Q: The target is a bacterial DUF5063 domain-containing protein, with the sequence: MSEVDLHSLVFSKNVVEFVTVANEYCGLIEKVGHIPTEQNIKSLQKVLPLLYLKAALLPKTEKLLEDNLEKYVSELDYNIWQQRWLEALGEHDSYYEVFDPDIQFGEEMVTASISECLLDIYQDLKDFLNAYSLGNEEIMNDALYDCVSHFEDFWGQRLVNVLRPLHKLITEGIEFNADGGAKNDDKIEPGKGNPEWLDRFWGTHSDEE

The starting minibinder is: SSKAEELVEKFREKYPGLPTAGFAVQLIKQIIKKARDRGDVDEEEVAEKIRAAINMYSILIELTGDNQ

Structure prediction before any mutation:
């Protein structure tokens, strides 16, 4: 149990696939305000189910390090991204929670937020990607452990929740005002599509071969 | 030329605008580097990991239409 080959685990097919999807998700979140919102949510609609599937296929591991890993996404960073999503979604950010008809309710309907769900997923994935990029196999293992645990306890549910309102917005053909004809000059340039944290870890730009 | 080099060449041919610092390229470079550091990794095992990255990138491009 405790004598697993960490290299084989953290570079396994399922982990490599998940890391690739997680990076795409985070990239889509970071494109808010730079591509049309309709285009972004249509992409998220397709990427989110794939992200869920790849997360569900992740191997479970045991935590190796005594200390908790440092978080990457600060409260300030979270709020900045969330505000940009609130701006992009406008009145369409808010949706009603679905309640289970098998549960007795005398309660009022509860509202939820698309931007909050998207950012809750983003925060956990960005923290994971940052730690994974450090290249130390023990740190990468513990990042995977945290990511799987948080998937099971938190952001997996956020993902399932957000699919319903996104589906509704897309099928109803909602148009979002600020990005309805905006031209977006290739904000993600070739060679600049990587988050800054990835460049820090893997080495910036063409490594010498 | 190894199987890994063949896969990378096909990948670059399919996406000629792919940046050298792009996420998929960097992940593949890391997979190759770690295999070299270990010294005795099976060539097919390395190829499987590289295919995983390439195939997932290809799927994501199709899903998002982002071929930048």
């Amino acid at each position: 149990m405790s004598e697993v080959d960490l290299h084989s685990l953290v570079f396994s097919k399922n982990v490599v696939e998940f890391v690739t999807v997680a990076n795409e998700y985070c990239g889509l979140i970071e494109k808010v305000g730079h591509i049309p919102t309709e285009q972004n949510i249509k992409s998220l609609q397709k990427v989110l189910p794939l992200l869920y599937l790849k997360a569900a296929l992740l191997p479970k591991t045991e935590k190796l390090l005594e200390d908790n890993l440092e978080k990457y996404v600060s409260e300030l960073d979270y709020n900045i991204w969330q505000q940009r999503w609130l701006e992009a979604l406008g009145e369409h950010d808010s949706y009603y929670e679905v309640f289970d008809p098998d549960i007795q309710f005398g309660e009022e309907m509860v509202t939820a937020s698309i931007s909050e769900c998207l950012l809750d997923i983003y925060q956990d994935l960005k923290d994971f990607l940052n730690a994974y990029s450090l290249g130390n196999e023990e740190i990468m293992n513990d990042a995977l452990y945290d990511c799987v645990s948080h998937f099971e306890d938190f952001w997996g549910q956020r993902l399932v929740n957000v699919l319903r309102p996104l589906h509704k917005l897309i099928t109803e053909g909602i148009e979002f005002n600020a990005d309805g004809g905006a031209k977006n000059d290739d904000k993600i340039e070739p060679g600049k599509g990587n988050p800054e944290w990835l460049d820090r870890f893997w080495g910036t730009h063409s490594d010498e071969e | 030329s190894s199987k890994a080099e063949e896969l990378v060449e096909k990948f670059r041919e399919k996406y000629p605008g792919l940046p050298t610092a792009g996420f998929a390229v960097q992940l593949i470079k890391q997979i190759i580097k770690k295999a070299r550091d270990r010294g005795d990794v099976d060539e097919e095992e390395v190829a499987e990991k590289i295919r995983a990255a390439i195939n997932m990138y290809s799927i994501l491009i199709e899903l998002t239409g982002d071929n930048q």

A: All structures and outcomes here are computed predictions, not laboratory measurements.

Q: What do K49L, A52R and L63I do? In the binder's third helix, Lys49 rests on the target's Phe11, Ala52 on Lys13 and Leu63 on Lys46.

A: The mutant ranks lower, so the starting design remains the parent. The binder shifts, and its Arg52 forms a salt bridge with the target's Glu17 but sits near the positive Lys13. Crowding and repulsion may outweigh the new bridge.

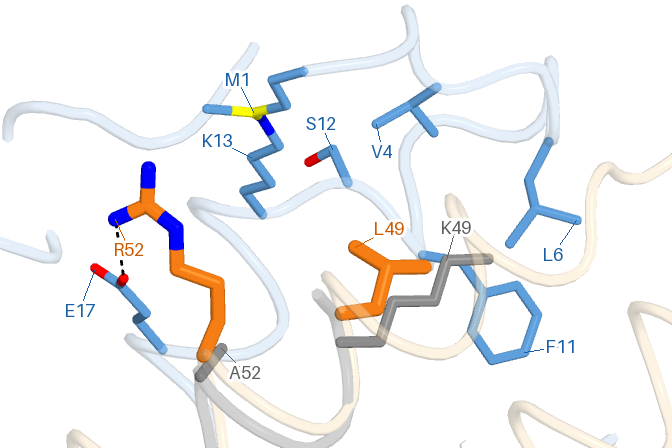
K49L and A52R near the target's Phe11, Lys13 and Glu17, with old side chains gray, new ones orange and target residues blue. These views use one predicted model apiece and draw its polar contacts as dashes; the discussion ignores those that don't recur across predictions.

Q: What about Q30N, K49Q and D66K? Gln30, in the second helix, touches the target's Phe11 and Trp202, and Lys49 touches Phe11. The loop residue Asp66 pairs with the target's Lys31 but lies near Glu24.

A: These are predicted to boost binding, and all three enter the parent. Asn30 only grazes the target's Phe11, while Gln49 stays against it. Lys66 swaps charge partners, bridging to Glu24 and facing the like-charged Lys31. The binder's Arg38 and Glu45 gain hydrogen bonds to His7 and Ser8, which may contribute, though no substitution can be credited alone.

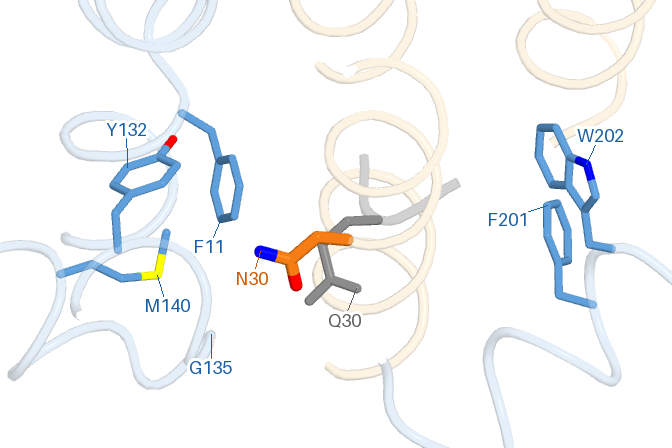
Q30N beside the target's Phe11 and Trp202.

Q: And K34R, Q49M and L60H? Lys34 and Gln49 both contact the target's Phe11, and Lys34 hydrogen-bonds to the Gly135 backbone. Leu60, in the third helix, lies against the target's Thr20, Val21 and Glu24.

A: This mutant ranks far lower, with no reliable bound arrangement. One plausible cause is that polar histidine suits the largely nonpolar surface around Val21 poorly.

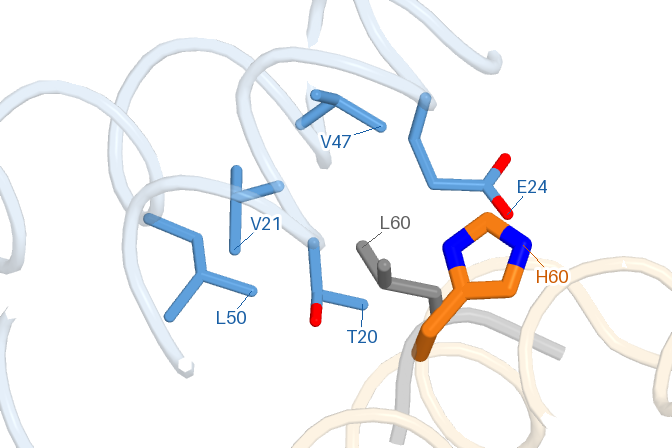
L60H with the target's Thr20, Val21 and Glu24.

Q: How do T20I, L27I and K29R fare in the second helix? The binder's Thr20 and Lys29 have no stable target contacts, while Leu27 brushes the target's Val16, Val19, Thr20 and Tyr132.

A: They are expected to hurt badly. Ile27 meets the target's Val19 and Arg29 reaches Trp197, but the binder moves and its Lys34 leaves Gly135. The new contacts may come at the cost of a better overall fit.

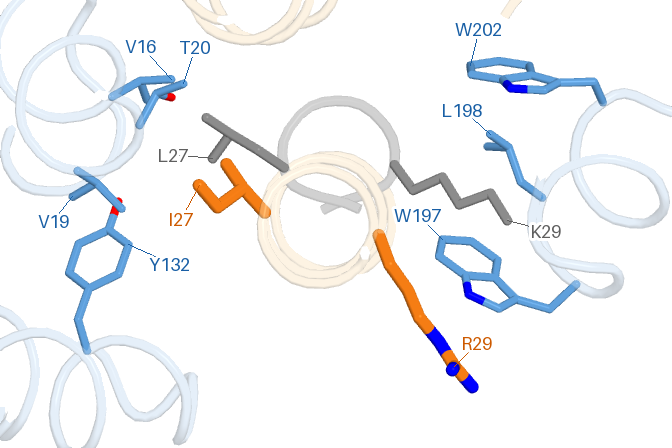
L27I and K29R with the target's Val19, Tyr132 and Trp197.

Q: Consider R36V, L60R and T64N. Arg36 has no regular target partner, Leu60 covers the target's Thr20, Val21 and Glu24, and Thr64 touches Ser43.

A: Predicted binding diminishes sharply, and the binder cannot be placed with confidence. Although the target's Glu24 is nearby, arginine at position 60 would probably bury charge where leucine supplied nonpolar packing.

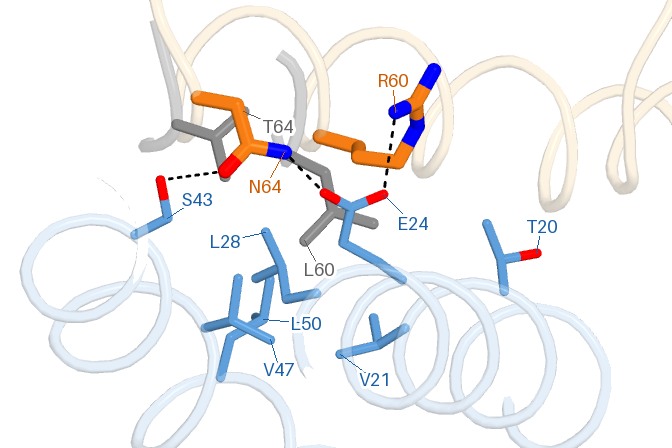
L60R and T64N with the target's Val21, Glu24 and Ser43.

Q: What happens with T20W, K34Y and E45L? The binder's Thr20 makes no lasting contact, Lys34 engages the target's Phe11 and Gly135, and Glu45 hydrogen-bonds to Ser8.

A: The result ranks much lower. Tyr34 keeps the old contacts and adds the target's His7 and Glu137, and Trp20 makes a backbone hydrogen bond with Gly193. However, Leu45 cannot bond to Ser8, and the shifted binder loses its Arg38 bond to His7. Those polar losses may matter more than the added aromatic surface.

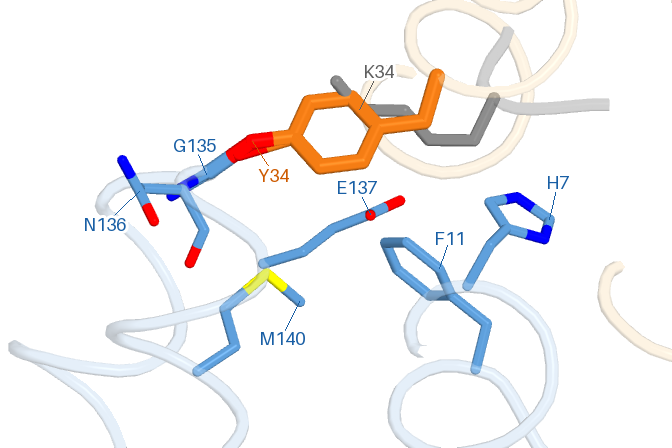
K34Y among the target's His7, Phe11, Gly135 and Glu137.

Q: What of A52I, A53I and Y57D, all in the third helix? Ala52 sits against the target's Lys13 and Val16, Ala53 skims Val16 and Thr20, and Tyr57 lightly meets that threonine.

A: A large drop in binding is predicted. Both isoleucines contact the target's Val16, but the binder is displaced, separating its Glu45 from Ser8 and Gln49 from Phe11. Branched side chains may wedge apart helices that alanine lets approach closely, and Asp57 also removes a large ring.

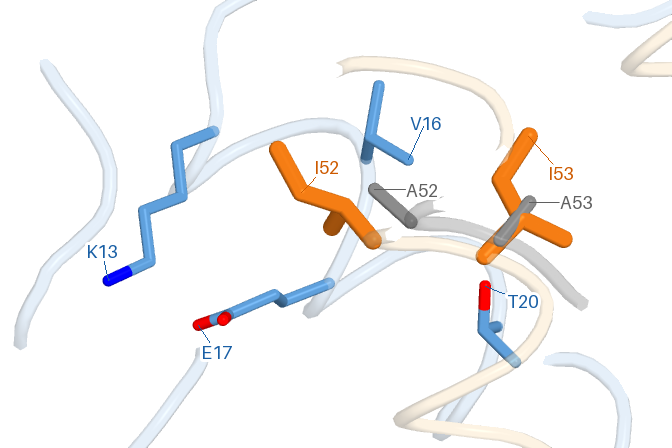
A52I and A53I near the target's Lys13, Val16 and Glu17, with the old binder overlaid on the new pose.

Q: Do T20F, I32V and K33F matter? None of these second-helix positions holds a consistent target contact.

A: They are expected to hurt. Phe20 finds the target's Leu198, while Val32 and Phe33 stay out of contact. The binder repositions and its Arg38 loses the hydrogen bond to His7. As with isoleucine and tryptophan, a larger hydrophobic residue at position 20 may draw the helix out of place.

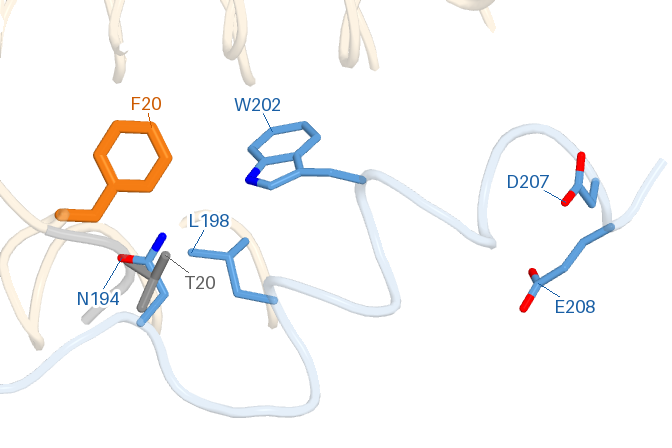
T20F near the target's Leu198 and Trp202.

Q: How about E45D, Q49M and L60A? Glu45 bonds to the target's Ser8, Gln49 leans on Phe11, and Leu60 meets Thr20, Val21 and Glu24.

A: These rank far below the parent and yield no trustworthy complex. Alanine probably leaves a gap at position 60. Histidine and arginine there accompanied the same result, suggesting that leucine's size and nonpolar character both count, although Q49M also recurs.

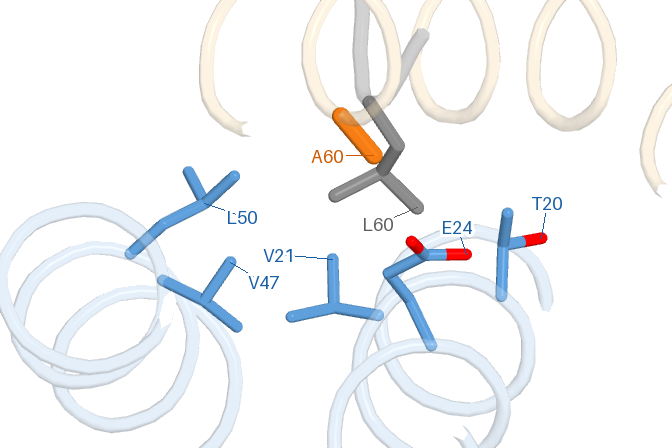
L60A facing the target's Thr20, Val21 and Glu24.

Q: What follows from F23Y, V25P and K29A in the second helix? Phe23 lies on the target's Val19 and Asn23, and the other two lack steady partners.

A: The trio is predicted to diminish binding. Tyr23 rests on the target's Trp202 instead, and the binder moves, breaking its Lys34 bond to Gly135 and its Arg38 salt bridge to Asp5. Proline may distort the helix, or tyrosine's hydroxyl may fit phenylalanine's site poorly.

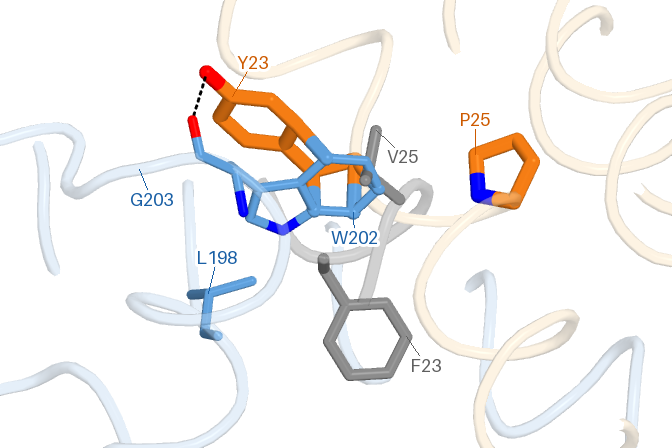
F23Y and V25P with the target's Leu198 and Trp202, the old binder overlaid on the new pose.

Q: And I32Q, A35M and I59Y? Ile32 makes no regular target contact, Ala35 just reaches the target's His7, and Ile59 grazes Leu50.

A: This combination ranks lower. Met35 and Tyr59 press more fully against those same partners, but the binder shifts and its Lys34 loses Phe11 and Gly135. The extra bulk may push the second helix from its seat.

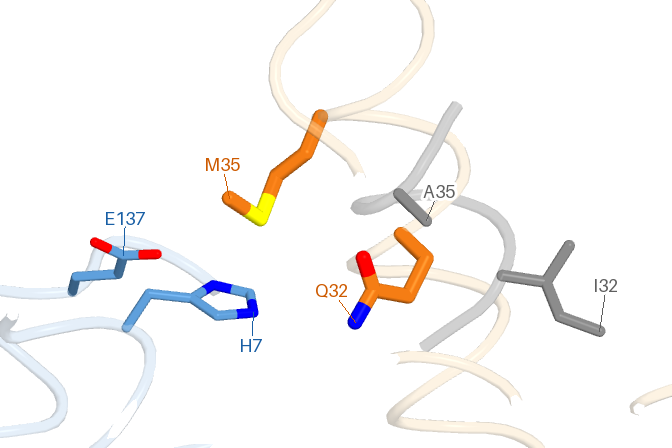
A35M and I32Q near the target's His7 and Glu137, with the old binder overlaid on the new pose.

Q: What do A21R, I32M and K34Q bring? Ala21 and Ile32 have no stable target partners, while Lys34 touches the target's Phe11 and bonds to the Gly135 backbone.

A: The ranking is essentially unchanged, and the parent stays. Gln34 preserves both interactions, suggesting that a positive charge is dispensable there. Arg21 touches the target's Pro195 and bridges to Asp199, perhaps offsetting the loss of the binder's Arg38 bond to His7.

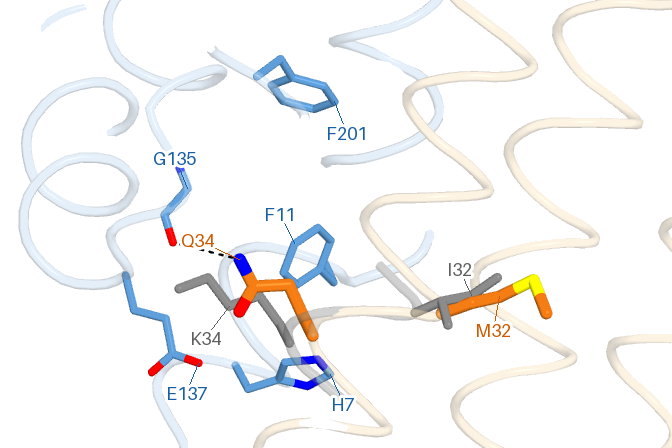
K34Q and I32M with the target's His7, Phe11 and Gly135.

Q: What about I32V, A35Q and M56S? Ile32 is out of steady contact and Ala35 brushes the target's His7. Met56, in the third helix, spans the target's Glu17, Thr20, Val21, Leu50 and Lys54.

A: Expect them to hurt greatly. Gln35 hydrogen-bonds to the target's His7 and Ser56 to its Thr20, but serine no longer reaches Val21, Leu50 or Lys54, and the binder shifts. A small polar group probably cannot replace methionine's long nonpolar reach.

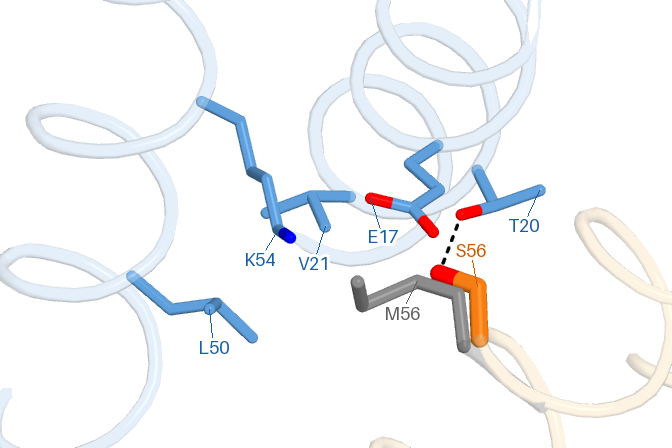
M56S with the target's Glu17, Thr20, Val21, Leu50 and Lys54.

Q: How do L27K, I32L and K33R compare? Leu27 lightly touches the target's Val16, Val19, Thr20 and Tyr132, and the others have no persistent contacts.

A: They rank far lower. Lys27 merely skims the target's Asn23, and in the altered arrangement the binder's Phe23 leaves Val19 while Ile31 and Lys34 leave Phe11. Since the isoleucine mutant also fell steeply, position 27 may depend on leucine's shape as well as its hydrophobicity.

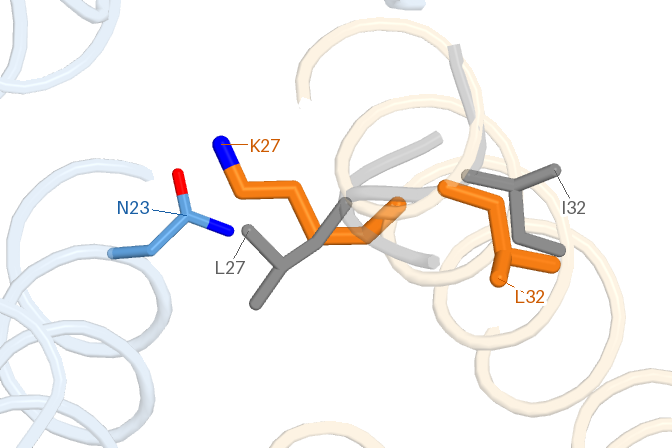
L27K and I32L with the target's Asn23, the old binder overlaid on the new pose.

Q: What happens with A24L, I28M and R38K in the second helix? Ala24 and Ile28 make no consistent target contact. Arg38 bridges to the target's Asp5 and both touches and hydrogen-bonds to His7.

A: The mutant is predicted to boost binding and becomes the parent. Leu24 reaches the target's Thr20, Met28 stays out of contact, and Lys38 keeps the Asp5 bridge and His7 contact without the hydrogen bond. The binder's Thr20 now engages the target's Asn23, and Phe23 gains Trp197. Leu24 may fill a gap and settle this end of the helix, though its effect is not isolated.

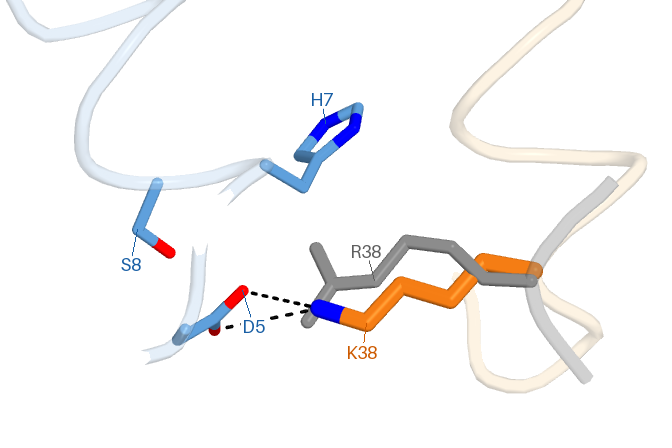
R38K beside the target's Asp5, His7 and Ser8.

Q: And N30E, K34S and Q49K? In this parent, Asn30 touches the target's Trp202. Lys34 and Gln49 flank Phe11, bonding to the backbones of Gly135 and Phe11 respectively.

A: Little change in binding is predicted, so the parent is kept. All three new residues contact the target's Phe11, with Ser34 bonding to His7 and Glu137, and Lys49 to His7. These bonds may compensate for those lost, including the one from the binder's Glu45 to Ser8.

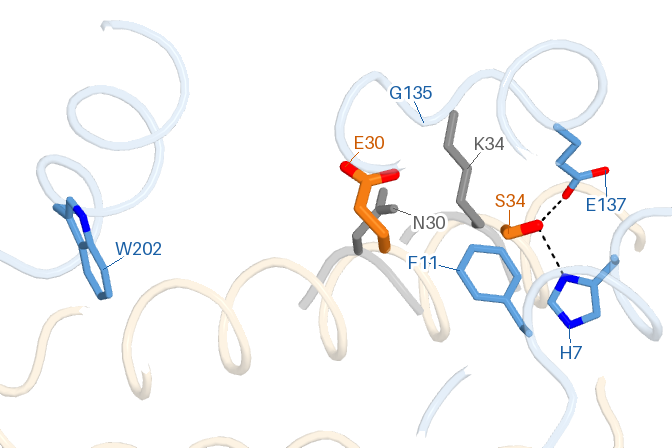
K34S and N30E with the target's His7, Phe11, Glu137 and Trp202.

Q: What of F23V, L24Y and L60A? Phe23 now nestles among the target's Val19, Asn23, Leu129, Trp197, Leu198 and Trp202. Leu24 touches the target's Thr20, and Leu60 contacts Thr20, Val21, Glu24, Val47 and Leu50.

A: They are expected to hurt severely, leaving no dependable binding mode. Shrinking Phe23 and Leu60 probably hollows out the packing on both helices, and Tyr24 may add crowding.

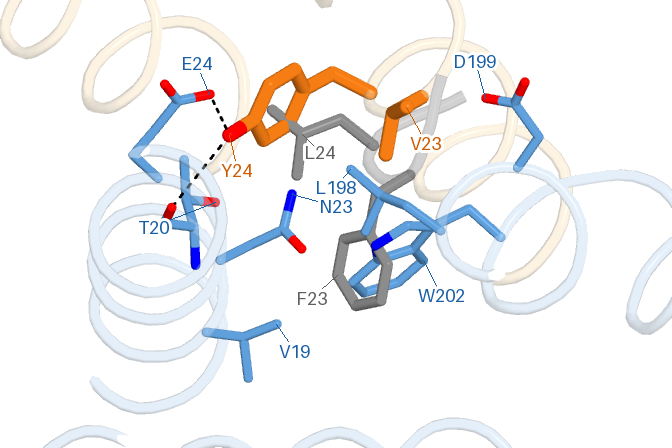
F23V and L24Y near the target's Val19, Thr20, Asn23 and Trp202.

Q: How do L18K, Q26E and N30T fare? Leu18 is in a loop without steady target contact, while Gln26 and Asn30 lie against the target's Trp202.

A: The mutant ranks about level with the parent and is not carried forward. Lys18 remains unengaged, and Glu26 and Thr30 both retain the target's Trp202, suggesting that this edge accepts varied polar side chains.

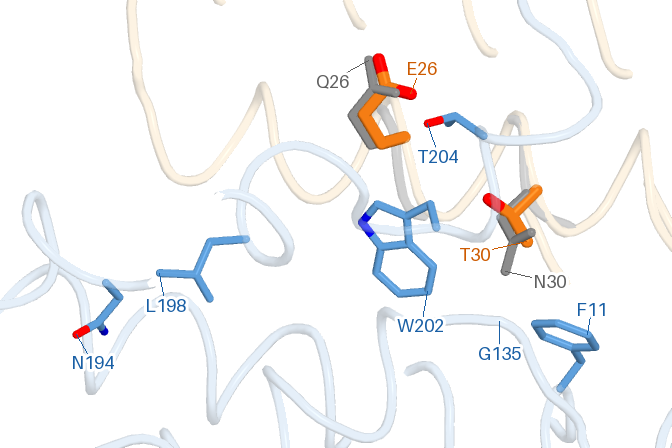
N30T and Q26E near the target's Leu198 and Trp202.

Q: Which design is best overall?

A: The one carrying A24L, I28M, Q30N, R38K, K49Q and D66K, which ranks far above the start and has a confidently predicted interface: SSKAEELVEKFREKYPGLPTAGFLVQLMKNIIKKARDKGDVDEEEVAEQIRAAINMYSILIELTGKNQ

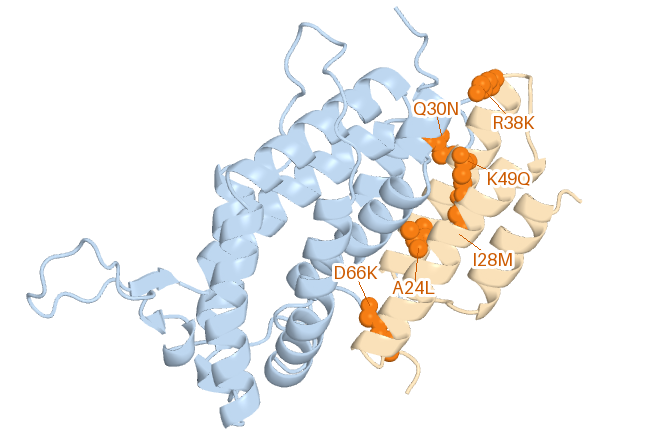
The final complex, with the target pale blue, the binder pale orange and side chains that differ from the start as orange spheres.

Q: What does this target want from a binder?

A: The predictions favor two helices with well-fitted nonpolar faces, though every substitution came with others, so single-position preferences are inferences. On the third helix, they favor Met56 and Leu60 over the target's Thr20, Val21 and Leu50, with a small Ala52 against Lys13 and Val16. On the second, they favor Phe23 in the pocket around the target's Val19, Trp197 and Leu198, Leu24 against Thr20, Leu27 by Tyr132 and Trp202, and Ile31 on Phe11.

Around this core they favor polar partners: the binder's Thr20 for the target's Asn23, Lys38 for Asp5, Glu45 for Ser8 and Lys66 for Glu24. Binder positions 26, 30, 34 and 49 accept some polar alternatives. The predictions disfavor small or polar residues at 56 and 60, replacing Phe23 or Leu27, proline within the helix, and added bulk at 20, 35, 52 or 53, where new contacts came with a displaced binder.